# Swapping antibody side chains against a glyoxalase-like protein

The target is a glyoxalase-like domain-containing protein from Propionibacteriales.

Target sequence: MVKIAAVCLHGEDWRRGARFWAEALGYAPHPEAEDVLVPPDGDGPFLAVYGDATHLDLSTSGPEEQQAEIARLESIGAERVPDWPYPKGADFVVMRDPVGNLFCVLDHD

Starting antibody Fv, with heavy (HC) and light (LC) chains each numbered sequentially: VH: QVQLKESGPGLVAPSQSLSITCTVSGFSLTLFRVNWVRQPPGKGLEWLGMIGRYGRPSYNSALKSRLSISKDNSKSQVFLKMNSLHTDDTARYYCARQSRGALDYWGQGTTLTVSS VL: DIQMTQSPASLSASVGETVTITCRASGNIKNYLAWYQQKQGKSPQLLVYYASNLADGVPSRFSGSGSGTQYSLKINSLQPEDFGSYYCQHLYRPPLTFGGGTKLEIK

All structures and binding outcomes here come from computation, and only experiments could confirm them.

## Variant 1

The first swap puts tyrosine in place of HC Arg33, a CDR-H1 residue that forms a salt bridge with target Asp91 and rests against His108. Predicted binding is much weaker, so the starting sequence remains the working design. No reliable binding geometry emerges, but losing a positive charge beside an aspartate is a plausible cause.

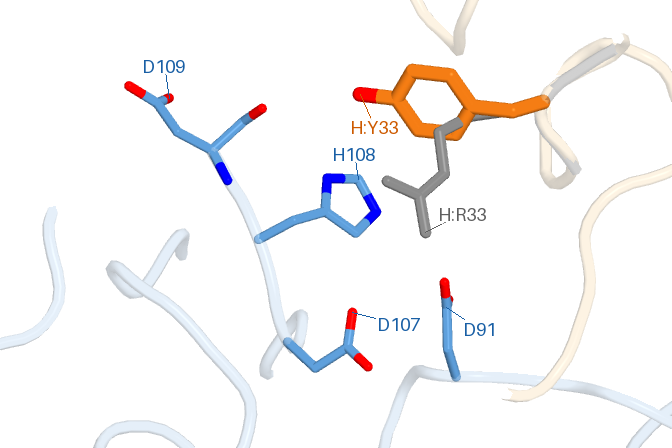
Tyrosine (orange) in place of HC Arg33 (gray), overlaid on the earlier pose near target Asp91, Asp107 and His108 (blue). Each close-up shows one of several predicted models, with close polar atoms joined by dashes; the text goes by what most predictions agree on, which may be fewer bonds.

## Variant 2

Glycine in place of HC Arg33 removes the side chain that meets target Asp91 and His108. This ranks far worse and cannot be docked with confidence. Since both a large ring and no side chain fare poorly, arginine's charge or reach probably matters.

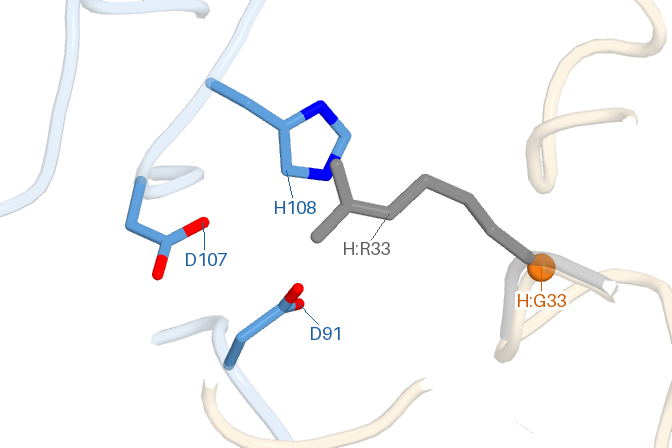
Glycine in place of HC Arg33, overlaid on the earlier pose near target Asp91 and His108.

## Variant 3

Methionine goes in place of HC Thr30, which lies against target Tyr50, and leucine in place of HC Arg100, which grazes target Gly89, Asp91 and Asp107. The pair is predicted to be strongly deleterious. The pose is uncertain and either swap could be responsible, though leucine seems ill suited to acidic neighbours.

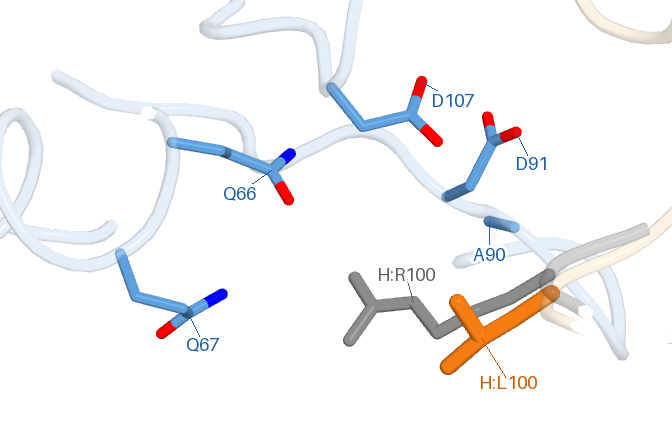
Leucine in place of HC Arg100, with target Ala90, Asp91 and Asp107.

## Variant 4

Phenylalanine in place of HC Tyr54 accompanies tyrosine in place of LC Lys30. HC Tyr54, in CDR-H2, contacts target Ala6, Phe46 and Leu106 and hydrogen-bonds to Asp57, while the lysine pairs with target Glu64.

Predicted affinity falls. There is no dependable structure, but the swaps remove a hydroxyl and a charge that each had an acidic partner, and either loss could matter.

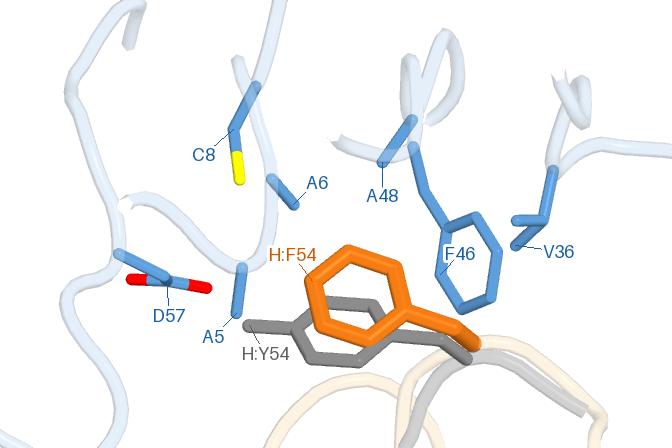
Phenylalanine in place of HC Tyr54, overlaid on the earlier pose near target Ala6, Phe46 and Asp57.

## Variant 5

This variant has glutamine in place of HC Leu31, which leans on target Phe92, and asparagine in place of HC Arg100, the CDR-H3 residue skimming target Gly89, Asp91 and Asp107. Predicted binding is much stronger, and both swaps enter the working design.

HC Gln31 still meets target Phe92, while HC Asn100 hydrogen-bonds to the target's Gly89 backbone and, through its own backbone, to Asp91. The pose shifts, bringing HC Phe32, Arg53 and Tyr54 against target Phe92, Leu106 and Ala5, respectively. A short amide may fit this target loop better than arginine, although the credit cannot be divided between the swaps.

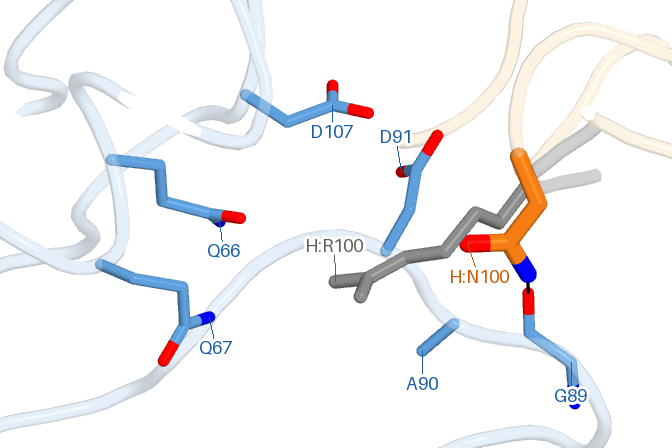
Asparagine in place of HC Arg100, with target Gly89, Asp91 and Asp107.

## Variant 6

Next comes glutamine in place of HC Arg56, a CDR-H2 residue in faint contact with target His30 and Phe46. The variant ranks better and becomes the working design. Glutamine touches the same residues just as lightly, so the contacts do not explain the gain.

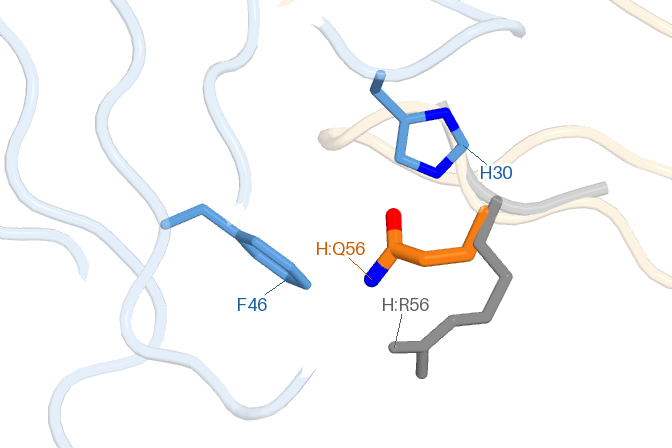
Glutamine in place of HC Arg56, with target His30 and Phe46.

## Variant 7

Glycine goes in place of HC Asn100, which hydrogen-bonds to target Gly89 and Asp91. Predicted binding is weaker, so asparagine stays. Glycine keeps the backbone bond to target Asp91 but loses the bond to Gly89, and HC Ser99 loses its own bond to Asp91. The asparagine side chain appears to support a small polar network.

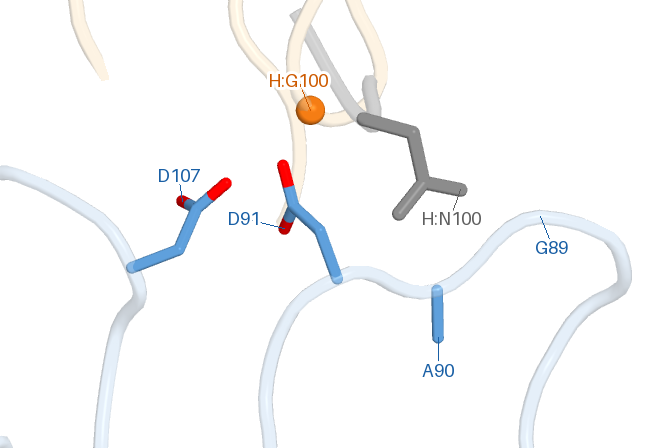
Glycine in place of HC Asn100, with target Gly89 and Asp91.

## Variant 8

Asparagine in place of HC Gly55 is paired with glutamine in place of HC Tyr105. The glycine's backbone hydrogen-bonds to target His30, and the tyrosine brushes target Lys88. Predicted affinity falls sharply, with no trustworthy pose. CDR-H2 may need a backbone shape that glycine adopts easily, but losing the tyrosine could also be to blame.

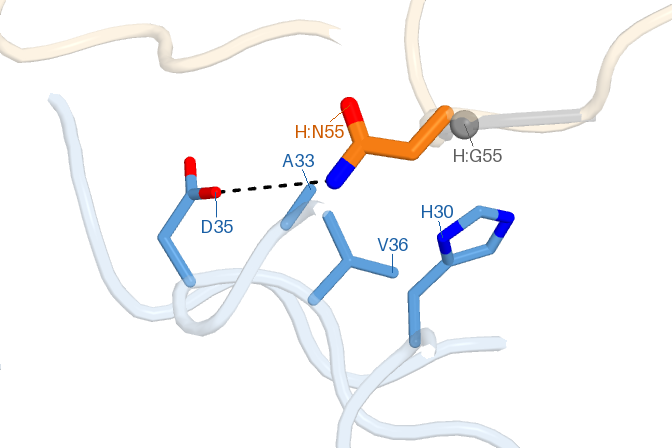
Asparagine in place of HC Gly55, with target His30, Ala33 and Asp35.

## Variant 9

Here leucine stands in place of HC Thr30, next to target Tyr50, and glycine in place of HC Tyr105, which just reaches target Lys88. The combination ranks far worse.

Leucine retains the contact with target Tyr50, while glycine has no lasting partner. Elsewhere, HC Ile51 parts from target Glu32, and HC Arg53 loses its bonds to target Asp107 and His108. Either swap may disturb how the loops sit.

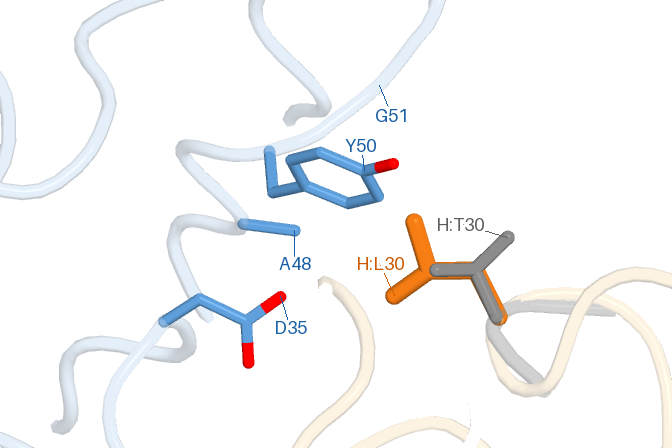
Leucine in place of HC Thr30, with target Asp35 and Tyr50.

## Variant 10

The swap is asparagine in place of HC Ser99, which hydrogen-bonds to target Asp91 and the Gly89 backbone. It is predicted to be deleterious. Asparagine rests against target Asp91 without making either bond, and HC Phe32 leaves target Phe92. Serine's short hydroxyl side chain probably matches the spacing better.

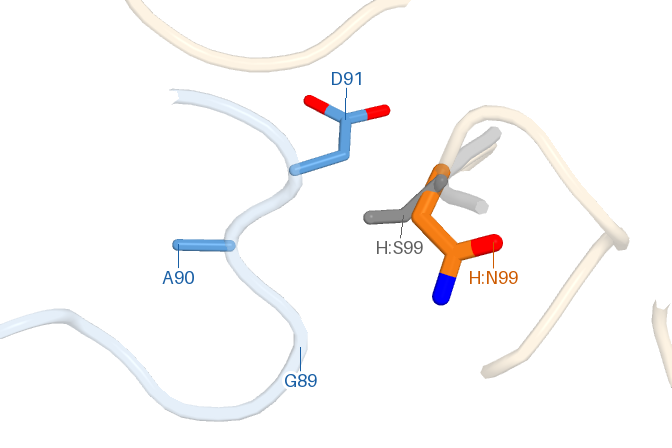
Asparagine in place of HC Ser99, with target Gly89, Ala90 and Asp91.

## Variant 11

In CDR-L1, arginine goes in place of LC Tyr32, whose ring lies against target Pro63. Predicted affinity rises, and the swap joins the working design. Arginine preserves the proline contact and adds a salt bridge to target Glu64. Its long, positively charged side chain likely serves both neighbours on this helix.

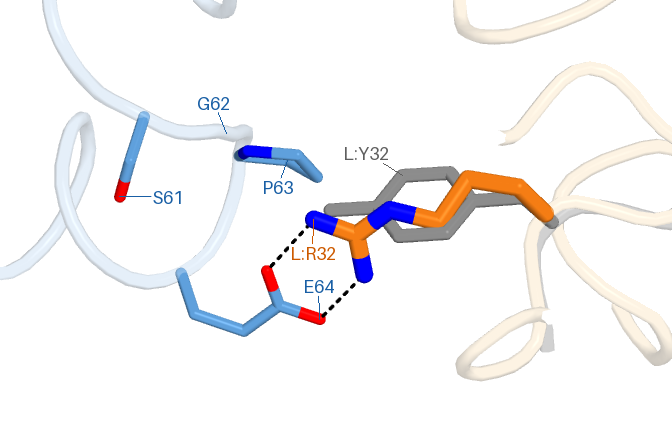
Arginine in place of LC Tyr32, with target Pro63 and Glu64.

## Variant 12

Isoleucine in place of HC Gln31 alters a residue touching target Phe92. Predicted binding is much weaker. Isoleucine keeps that contact, but HC Phe32 loses it, and HC Arg53 and Tyr54 also change contacts. Branching close to the backbone may unsettle CDR-H1, at a cost that new salt bridges elsewhere apparently do not repay.

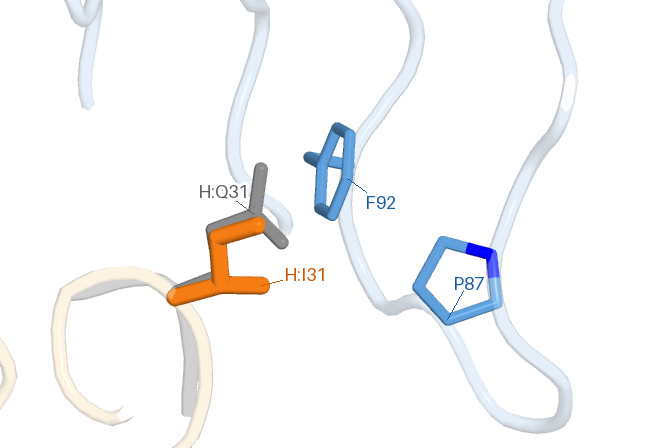
Isoleucine in place of HC Gln31, with target Pro87 and Phe92.

## Variant 13

This variant carries phenylalanine in place of HC Ile51, a CDR-H2 residue beside target Glu32. It ranks far worse. The ring reaches target His30 and Ala33 as well, yet HC Phe32 separates from target Phe92 and HC Tyr54 from target Val36. The added bulk may nudge the antibody out of position.

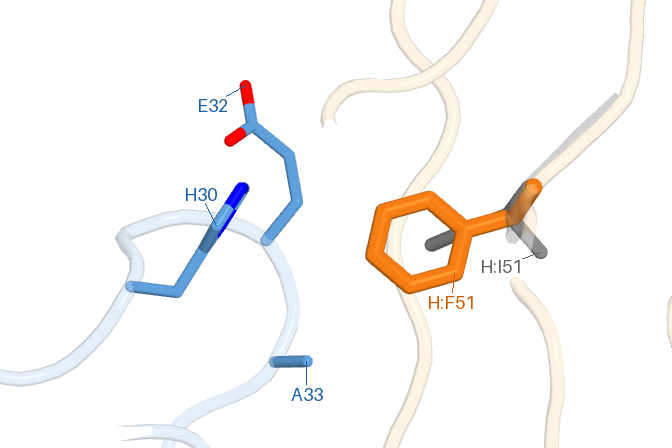
Phenylalanine in place of HC Ile51, with target His30, Glu32 and Ala33.

## Variant 14

Tyrosines go in place of HC Ser99 and HC Asn100, both hydrogen-bonded to target Gly89 and Asp91. Predicted affinity falls steeply. The complex cannot be modelled reliably, but two large rings probably crowd a loop that small polar residues approach closely.

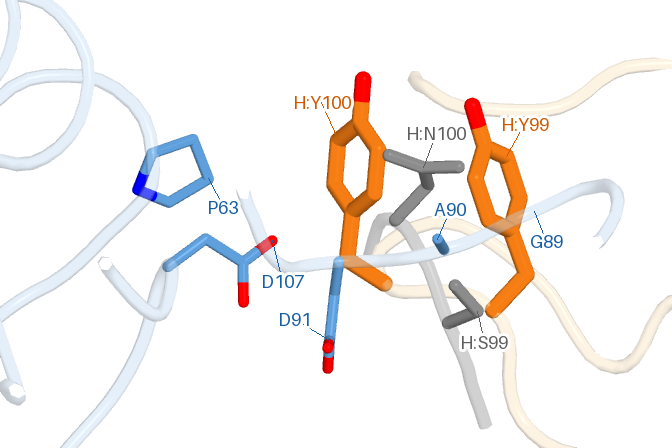
Tyrosines in place of HC Ser99 and Asn100, with target Pro63, Gly89 and Asp91.

## Variant 15

Isoleucine in place of HC Thr30, which contacts target Tyr50, comes with threonine in place of HC Gly55, now only grazing target His30, Glu32 and Ala33. Together they are predicted to be highly deleterious.

Isoleucine still meets target Tyr50, and threonine skims target His30 and Asp109. HC Arg53 loses its hydrogen bond to target His108, and HC Tyr54 leaves target Ala5. That suggests strain in CDR-H2, though neither swap is tested alone.

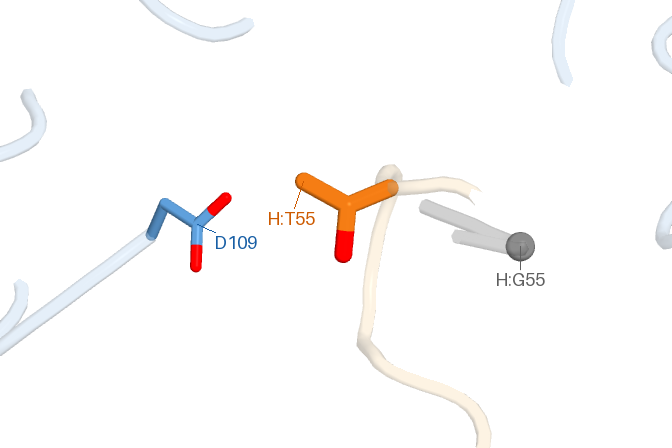
Threonine in place of HC Gly55 near target Asp109, with the earlier binder overlaid on the new pose.

## Variant 16

Tryptophan goes in place of HC Phe32, nestled against target Pro87, Ala90 and Phe92, and glutamate in place of HC Asp104, which hardly reaches target Gly89. The result ranks far worse.

Tryptophan adds contact with target Gly89 and glutamate stays peripheral, while HC Ser99 loses its hydrogen bond to that glycine. Either larger side chain may upset the fit around this loop.

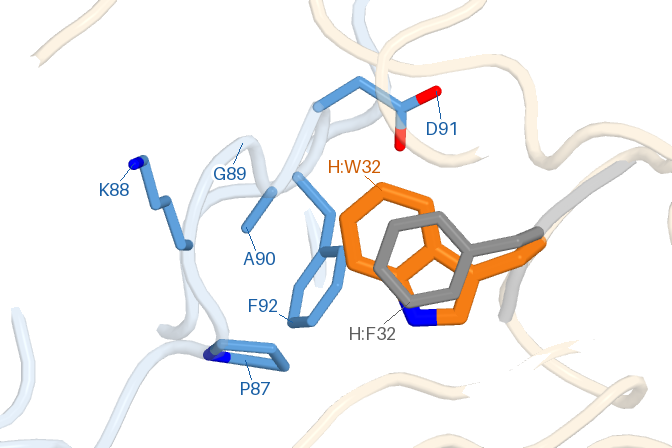
Tryptophan in place of HC Phe32, with target Pro87, Gly89, Ala90 and Phe92.

## Variant 17

Tyrosine in place of HC Gln31, beside target Phe92, is combined with lysine in place of LC Arg32, the partner of target Pro63 and Glu64. Predicted binding is weaker.

Tyrosine keeps the contact with target Phe92 and gains a hydrogen bond to Asp52. Lysine loses both of arginine's partners and merely brushes target Ser61. Positive charge alone may be insufficient there, although the tyrosine could share the blame.

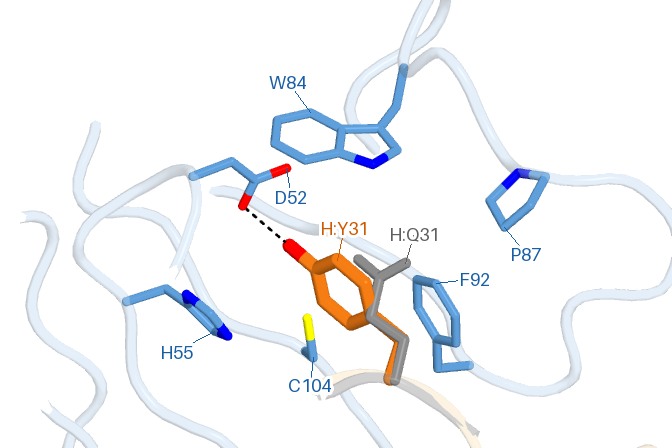
Tyrosine in place of HC Gln31, with target Asp52 and Phe92.

## Variant 18

Arginine goes in place of HC Ile51, which rests against target Glu32. Predicted affinity falls. Arginine forms a salt bridge with that glutamate and a hydrogen bond to target His30, but HC Pro57 loses contact with target Glu32, and HC Ser99 loses its bond to target Asp91. Accommodating the longer side chain seems to cost more than its bonds return.

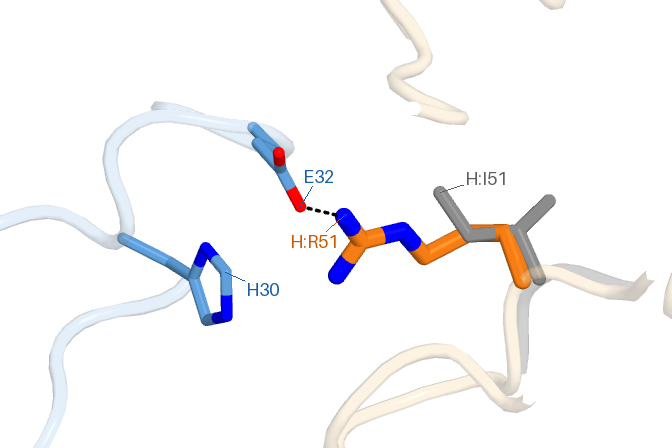
Arginine in place of HC Ile51, with target His30 and Glu32.

## What the predictions favor

Variant 11 is the best design and ranks far better than the start. It carries glutamine in place of HC Leu31, glutamine in place of HC Arg56, asparagine in place of HC Arg100 and arginine in place of LC Tyr32.

Final sequences: VH: QVQLKESGPGLVAPSQSLSITCTVSGFSLTQFRVNWVRQPPGKGLEWLGMIGRYGQPSYNSALKSRLSISKDNSKSQVFLKMNSLHTDDTARYYCARQSNGALDYWGQGTTLTVSS VL: DIQMTQSPASLSASVGETVTITCRASGNIKNRLAWYQQKQGKSPQLLVYYASNLADGVPSRFSGSGSGTQYSLKINSLQPEDFGSYYCQHLYRPPLTFGGGTKLEIK

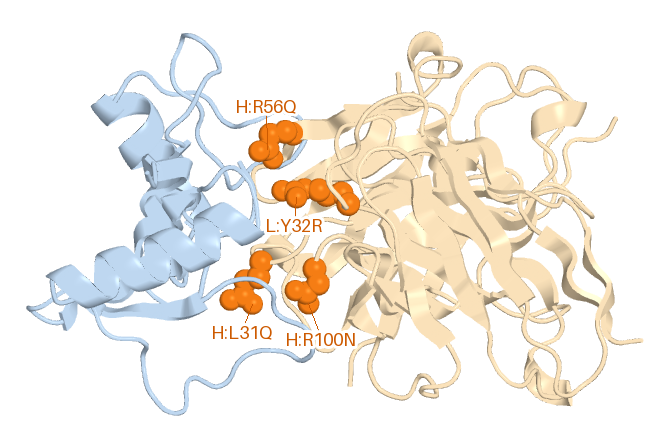
The final complex, with the target pale blue, the binder pale orange and the changed side chains as orange spheres.

In this confidently modelled interface, the target loop from Pro87 to Phe92 favors small polar partners, HC Ser99 and Asn100, beside the aromatic HC Phe32. HC Arg97, HC Tyr105 and LC Asp56 engage the loop's Lys88. HC Tyr54 offers a ring to the hydrophobic patch around target Phe46 and a hydrogen bond to Asp57, while LC Arg32 suits target Pro63 and Glu64. HC framework residues Ser70, Lys71, Asn73 and Ser74 also make contact, though no variant tests them.

The predictions also favor keeping HC Gln31, Arg33, Ile51 and Gln56 and, on evidence from paired swaps only, HC Thr30 and Gly55. They disfavor enlarging HC positions 51 and 99, and more generally trading the established fit of neighbouring loops for extra local contacts.